# Nanobody binding to a RiboL-PSP-HEPN domain protein

The site on this RiboL-PSP-HEPN domain-containing protein from Enterobacterales is largely helical and mixes aromatic side chains with glutamates and neutral polar groups. A binder has to cover the rings while leaving the charged and polar groups between them access to water or a partner.

Target sequence: MGSVKSQMMEDEANEDMYEWIRGRASSDVEEGDDEWETLKIQYLNGSHVDYDDWDDVDYTEEIQWYSKEELAFPLFNKQMDEIRNSLTDNNSPIVLKMKFAYIVTLMESCLGDILIGTVFSDVYYLVNAMKKVPELSSTKLTLLEIHNSSDVVKKTVLMILGRVIYHKIDKVIDIYKNVLGEDTPESIKEKKENIKNIVMLRHDIVHRNGFDHAGKEIYITVEVYTKAVDDVVDFVQSMHEYAQWAKANYLFKDSEF

Starting nanobody (VHH): EVQLVESGGGLVQAGGSLRLSCAASGFTVSTAIMTWYRQAPGKEREWVAAIAIDGRTKYADSVKGRFTISRDNSKNTVYLQMNSLKPEDTAVYYCNVHYKDSRGYYRTYWGQGTQVTVSS

A model of the two together, with the target as the first chain:
Amino acid sequence: MGSVKSQMMEDEANEDMYEWIRGRASSDVEEGDDEWETLKIQYLNGSHVDYDDWDDVDYTEEIQWYSKEELAFPLFNKQMDEIRNSLTDNNSPIVLKMKFAYIVTLMESCLGDILIGTVFSDVYYLVNAMKKVPELSSTKLTLLEIHNSSDVVKKTVLMILGRVIYHKIDKVIDIYKNVLGEDTPESIKEKKENIKNIVMLRHDIVHRNGFDHAGKEIYITVEVYTKAVDDVVDFVQSMHEYAQWAKANYLFKDSEF
Amino acid sequence: EVQLVESGGGLVQAGGSLRLSCAASGFTVSTAIMTWYRQAPGKEREWVAAIAIDGRTKYADSVKGRFTISRDNSKNTVYLQMNSLKPEDTAVYYCNVHYKDSRGYYRTYWGQGTQVTVSS
Repeated sequence: MGSVKSQMMEDEANEDMYEWIRGRASSDVEEGDDEWETLKIQYLNGSHVDYDDWDDVDYTEEIQWYSKEELAFPLFNKQMDEIRNSLTDNNSPIVLKMKFAYIVTLMESCLGDILIGTVFSDVYYLVNAMKKVPELSSTKLTLLEIHNSSDVVKKTVLMILGRVIYHKIDKVIDIYKNVLGEDTPESIKEKKENIKNIVMLRHDIVHRNGFDHAGKEIYITVEVYTKAVDDVVDFVQSMHEYAQWAKANYLFKDSEF
Repeated sequence: EVQLVESGGGLVQAGGSLRLSCAASGFTVSTAIMTWYRQAPGKEREWVAAIAIDGRTKYADSVKGRFTISRDNSKNTVYLQMNSLKPEDTAVYYCNVHYKDSRGYYRTYWGQGTQVTVSS
């Protein structure tokens, strides 16, 4: 099961809008024509939403998947072992860059899965998320949206948390702190700058065609690759243990009432 | 090295009692949150009981009044006294620990589990 974030990316949403408009516009209408812009406005105002299709999209199974959040870290470890063991005697430089970039993708997926699983594990974390995560606390729902879905709050939380950018390490750490209601542990504070450097290198590989900000070609050695795998696993383990501690400690936080 | 070793499981008639033990090494049980979980075949793992660092205890509703968690700091061991056992208590019982080490790192460990079978 993939992250909701990867499937709700802005590029995917724009493609859906184009296809909806193209299916309704005359074949000779081009982007920017009055008919196209009218249809675009209709799409953005929700005219594309089919309430039967909306009702048929059931996030219950996806939410139930995240309720098993304890599986996120073991799955991540298995995937990172496969990445570590994928090295050969002759590693193509471009393939090493691609695999390096995927290390960060796997980290993002696991950090998202741990957080979302925690949020849906108990109403305490769900309420913390809605109160203290800015994207959630600023969200409004219309009466029609509430009427049309018996679980619109959880669906909305899932969609918004799925769109968080989990390689923005400082933000993700803040979200974890706010949701978990526990201070950030020293193990995470010690490791975060190295992880941010790994993410920066991935950014240059993906968005600067493998060249750094000075225009110099990036080379990923086997040593850099292996250290990145180990460092990312160590960081994600620390985030996992942070969430596990918070859940254990929560049993005693407000239970006197 | 941290280890948790569960013992005391077995076969018991409904209405009977068992005491599970979780012997800990590599950390001090009085500095940790110690928890019992159980998992029946084909079911998800279920929280049963916990004891806080300060000695407060909590229980799942399904076991309240029948089960008692306790610890013996001199033996570095946590116990689960299970009374009035029912067939639905049949599961593998796991000891779990969460503690914060001297470096500020959160640590989590699981035992291997001990089987409890309650016959009707």

All structures and binding outcomes here come from computation, not measurement. Numbering is sequential along each chain and follows no antibody scheme. Each candidate adds mutations to the baseline, the best design so far, and is compared with it.

## CDR2 and CDR3 contacts

Computationally, the binder carrying K58R/Y106F binds more favorably than the starting design, and it becomes the baseline. In CDR2, Arg58 keeps the lysine's contact with target Phe252 and trades a hydrogen bond to Ser255 for a salt bridge with Asp254, while binder Arg56 loses its bridge to Glu256. In CDR3, Phe106 lies against target Pro185, Glu241, Tyr242 and Trp245, as the tyrosine does. The contacts change more at position 58, but neither mutation is tested alone.

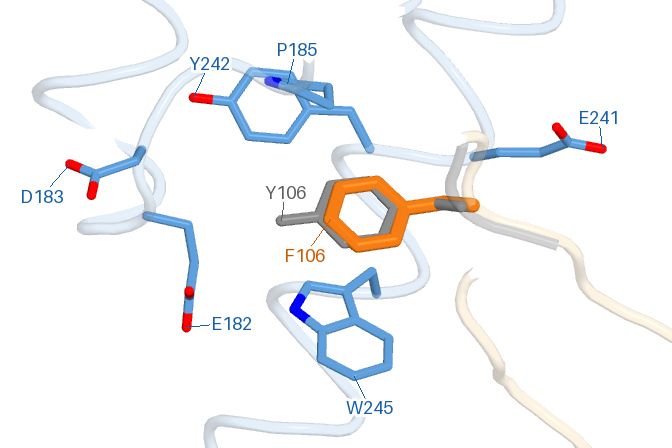
Y106F beside target Pro185, Glu241, Tyr242 and Trp245, with the old side chain gray, the new one orange and the target's residues blue. Dashes in these pictures mark polar contacts in a single prediction; the discussion ignores those that don't recur across predictions.

After Y99W/Y105S, the binder is predicted to hold the target more tightly, and both CDR3 mutations carry forward. Tyr99 only grazes target Trp245, and Trp99 has no steady partner. Ser105 replaces a ring resting on target Ser187 and Lys191 with a hydrogen bond to Ser187, and binder Thr108 settles against Glu241 and Gln244. The loop may seat better, though either mutation could be responsible.

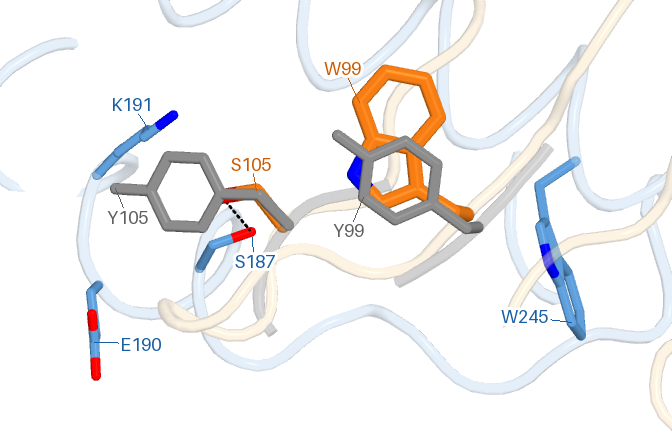
Y105S and Y99W with target Ser187, Glu190, Lys191 and Trp245.

The computed affinity conferred by I51M/G104T trails that of the baseline. CDR2 residue 51 hardly reaches target Phe252 in either form. In CDR3, Thr104 brushes target Glu186 and Ser187 as well as the glycine's neighbor, Pro185. These faint contacts do not explain the loss, although replacing glycine may restrict the loop.

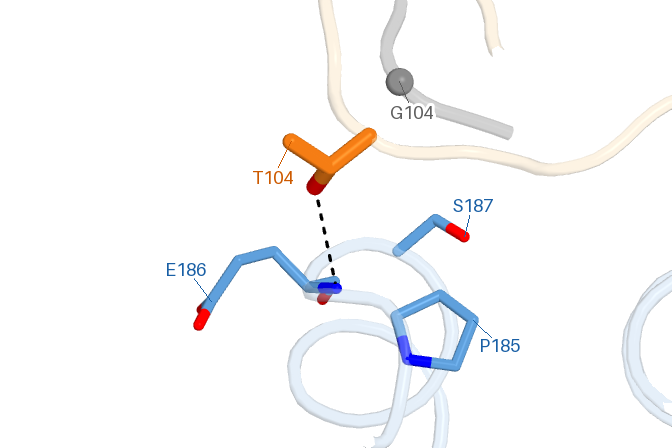
G104T with target Pro185, Glu186 and Ser187.

## CDR3 along the target helix

The candidate carrying T57I/H98F is predicted to bind far less favorably than the baseline. Thr57 in CDR2 lies at the edge of target Phe252, while His98 in CDR3 rests on Gln244, Trp245 and Ala248. With both polar side chains made hydrophobic, no reliable pose emerges, so the new contacts are unknown.

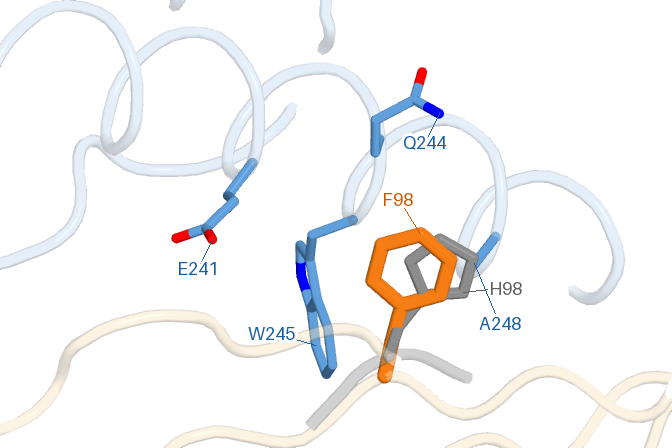
H98F with target Glu241, Gln244, Trp245 and Ala248.

After T108R, the modelled hold on the target is looser than the baseline's. Arg108 keeps the threonine's contacts with target Glu241 and Gln244, adding a salt bridge to Glu241 and a hydrogen bond to His240. However, binder Arg107 loses its own bridge to Glu241, and Ser105 its bond to Ser187. The new arginine appears to compete with its neighbor and unsettle the loop.

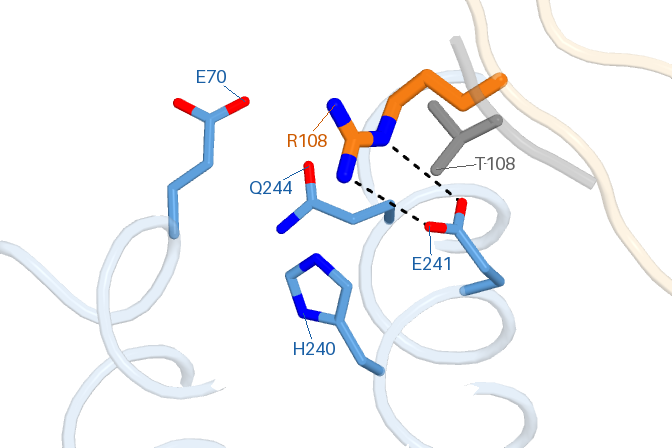
T108R with target Glu70, His240, Glu241 and Gln244.

The predicted affinity with F106I falls below the baseline's. Ile106 touches the same target residues as the phenylalanine. Binder Lys100 gains contact with Trp245 and Arg103 pairs with Glu190, but Thr108 leaves Gln244. A branched aliphatic group probably covers the proline and aromatic rings here less well than a flat ring does.

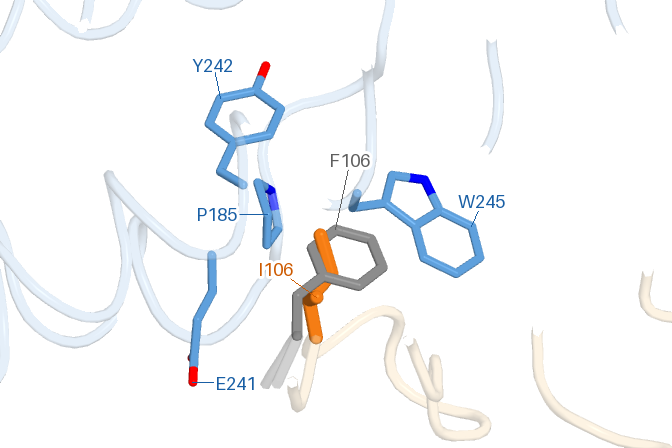
F106I with target Pro185, Glu241, Tyr242 and Trp245.

## Charged and polar side chains

In the calculation, R58M/R107Y binds unfavorably compared with the baseline. Met58 retains target Phe252 and adds Ser255, but Tyr107 only skims Glu241, where the arginine forms a salt bridge. Binder Thr108 exchanges its packing for a hydrogen bond to Glu241, and Arg56 regains Glu256. Losing the bridge at 107 is a plausible cost, though both arginines go together.

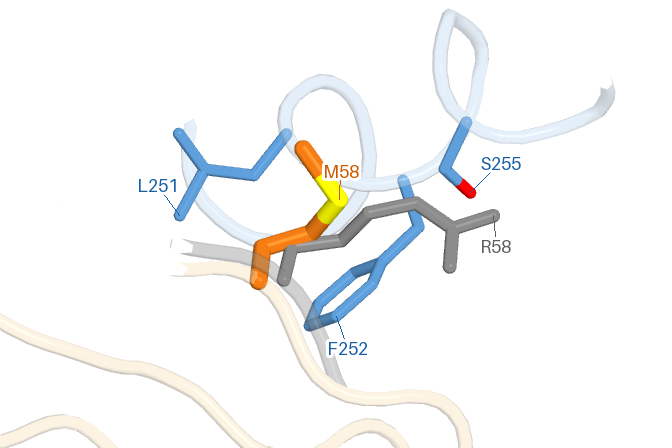
R58M with target Leu251, Phe252 and Ser255.

With H98Y/T108Y, the binder is expected to hold on more loosely than the baseline. Tyr98 keeps the histidine's target partners, Gln244, Trp245 and Ala248. Tyr108 keeps Glu241 and Gln244, and also leans on and hydrogen-bonds to His240. The added contact brings no net gain, perhaps because the larger rings crowd this stretch of helix.

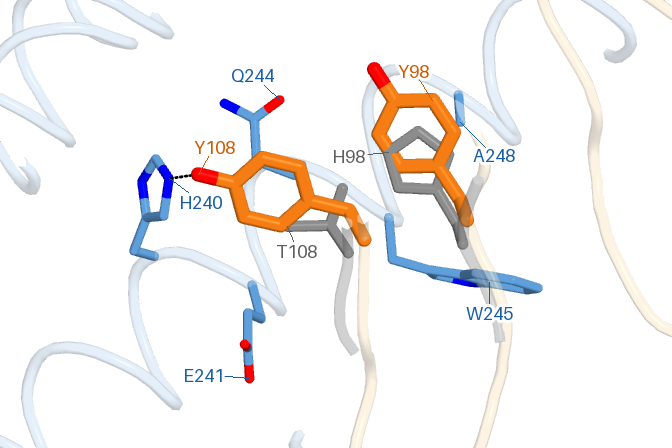
H98Y and T108Y with target His240, Glu241, Gln244, Trp245 and Ala248.

The modelled affinity conferred by I51L/S105N roughly equals that of the baseline, which stays in place. Leu51 is as marginal to target Phe252 as the isoleucine, and Asn105 preserves the serine's hydrogen bond to Ser187. Either small polar side chain seems able to serve at 105.

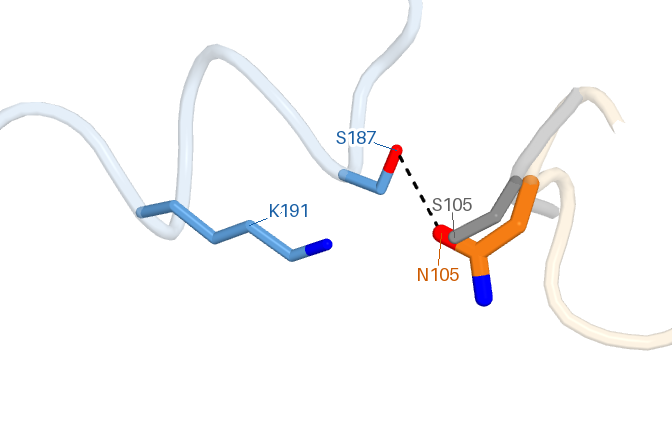
S105N with target Ser187 and Lys191.

Computationally, the binder carrying T108D binds less favorably than the baseline. Asp108 stays against target Gln244 but loses the threonine's contact with Glu241. Repulsion between the carboxylates is a likely contributor. Since arginine also fares worse, charge alone is unlikely to explain this position's preference.

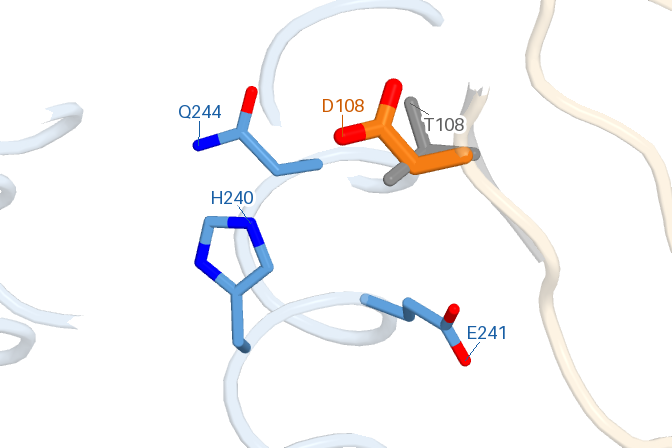
T108D with target His240, Glu241 and Gln244.

After R58P/T108S, the predicted grip is far looser than the baseline's. Pro58 still meets target Phe252, but proline removes a charge and a backbone NH and may distort the strand. Ser108, lacking threonine's methyl group, loses target Gln244 and scarcely reaches Glu241. Both mutations could contribute.

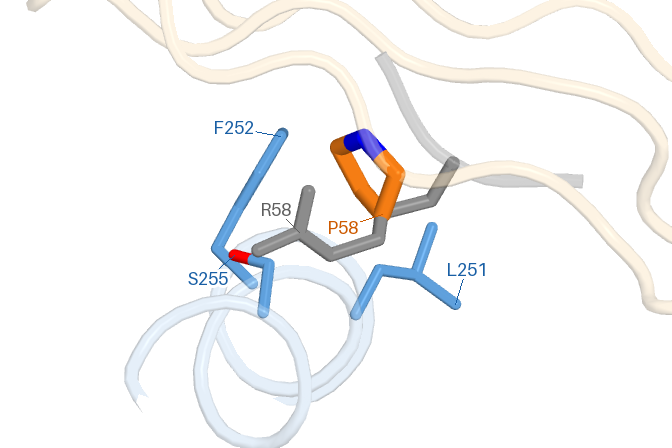
R58P with target Leu251, Phe252 and Ser255.

## Around target Trp245

The computed affinity with F106Y about matches that of the baseline, so Phe106 stays. The restored tyrosine sits against the same target Pro185, Glu241, Tyr242 and Trp245. The ring seems to matter more than the hydroxyl, which suggests that K58R supplies the first candidate's gain, although the surrounding sequence now differs.

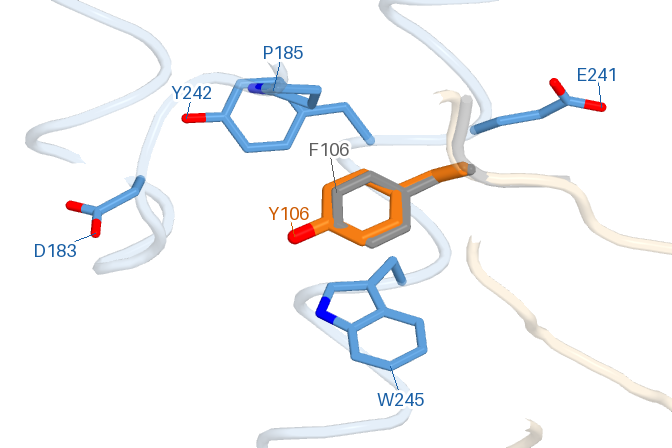
F106Y with target Asp183, Pro185, Glu241, Tyr242 and Trp245.

The binder carrying H98N is predicted to bind more favorably and becomes the baseline. Asn98 contacts target Gln244, Trp245 and Ala248, just as the histidine does, so the partners alone do not explain the gain. A compact polar amide may fit this spot more easily than a ring. That agrees with the poorer phenylalanine and tyrosine candidates, though each carries a second mutation.

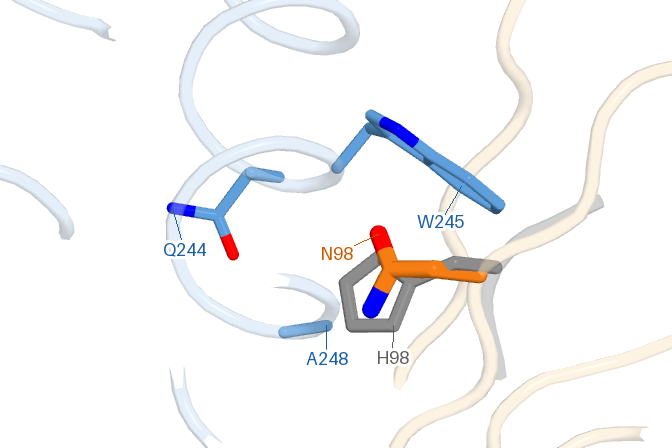
H98N with target Gln244, Trp245 and Ala248.

## CDR1 and CDR2 around target Phe252

After A52F/R107K, the binder is expected to hold on far more loosely than the baseline. Ala52 in CDR2 sits against target Phe252, and Arg107 pairs with Glu241. The candidate has no dependable pose. A phenyl ring may not fit where the methyl does, and lysine may not reproduce arginine's pairing geometry.

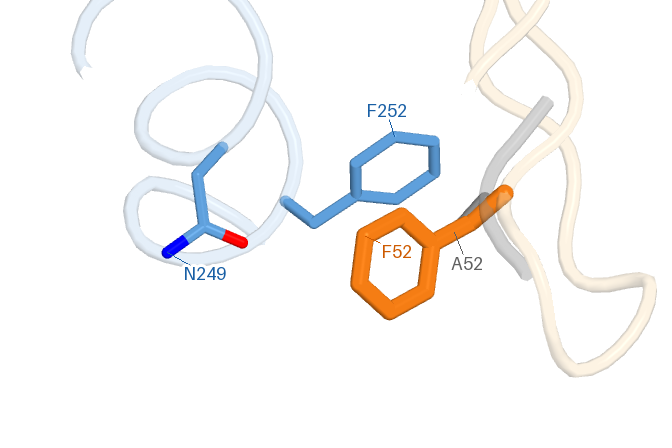
A52F with target Asn249 and Phe252.

The predicted affinity conferred by I33T/A52V falls far short of the baseline's. Ile33 in CDR1 covers target Trp245, Ala248 and Asn249, and threonine offers less hydrocarbon for that job. Valine adds branching next to target Phe252. The model cannot place this binder with confidence, so both explanations remain tentative.

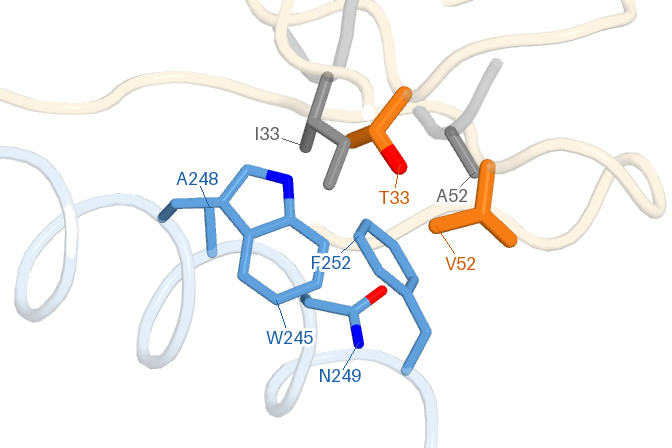
I33T and A52V with target Trp245, Ala248, Asn249 and Phe252.

Computationally, R56W/K100W binds much less favorably than the baseline. Arg56 in CDR2 lies along target Phe252 and hydrogen-bonds to its backbone, while Lys100 in CDR3 only brushes Trp245. The mutations swap flexible, charged side chains for bulky rings, and no convincing pose results. Losing the arginine's bond is one possible cause.

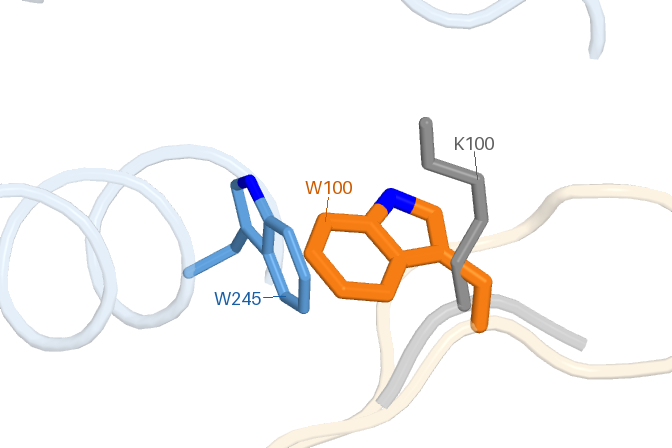
K100W with target Trp245, shown with the variant laid onto the earlier design's pose.

With A52Q/R58H, the modelled hold is far looser than the baseline's. Both new side chains still touch target Phe252. His58 also rests on Leu251, but lacks the hydrogen bond that Arg58 makes to that residue's backbone in the current baseline. Gln52 may be too large, as every candidate that enlarges Ala52 fares much worse, though always alongside another mutation.

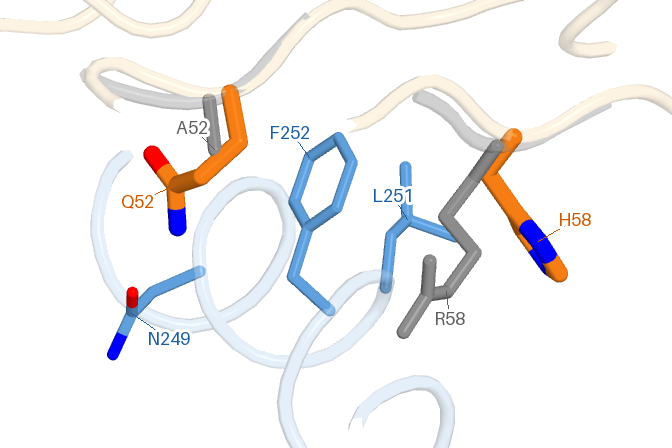
R58H and A52Q with target Asn249, Leu251 and Phe252.

## The interface as a whole

The best design carries K58R/H98N/Y99W/Y105S/Y106F. It has a confidently modelled interface and is predicted to bind far better than the starting nanobody.

Final sequence: EVQLVESGGGLVQAGGSLRLSCAASGFTVSTAIMTWYRQAPGKEREWVAAIAIDGRTRYADSVKGRFTISRDNSKNTVYLQMNSLKPEDTAVYYCNVNWKDSRGSFRTYWGQGTQVTVSS

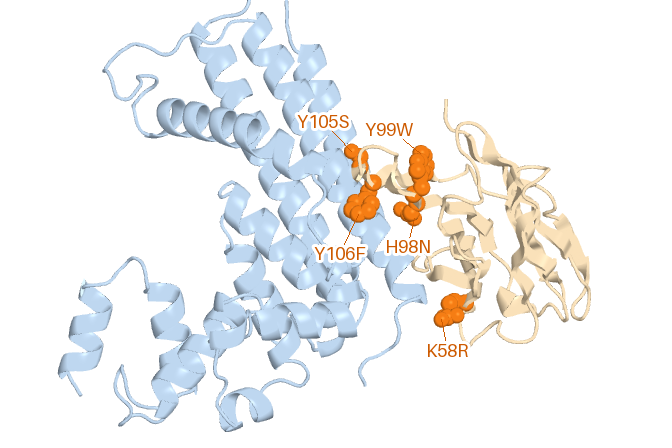
The final complex, with the target pale blue, the binder pale orange and the side chains that differ from the start as orange spheres.

Around target Trp245, the predictions favor an aromatic ring at binder position 106, either phenylalanine or tyrosine, and compact, polar asparagine at 98. Ile33 adds hydrophobic cover. Near target Glu241, they favor arginine at 107 for the salt bridge and small, neutral threonine at 108. Serine or asparagine at 105 supplies a hydrogen bond to target Ser187.

At target Leu251 and Phe252, the favored arrangement combines binder framework Trp47, small alanines at 50 and 52, and arginines at 56 and 58 that lie against the phenyl ring and bond to the target backbone. Positions 47 and 50 are never varied, and the preferences at 33, 52, 56, 58 and 107 rest on paired mutations.

The predictions argue against isoleucine at 106 and either arginine or aspartate at 108. Less directly, they disfavor added bulk at 52 or 98 and proline at 58. An extra hydrogen bond or salt bridge is not enough to expect tighter binding, particularly when it displaces an existing one.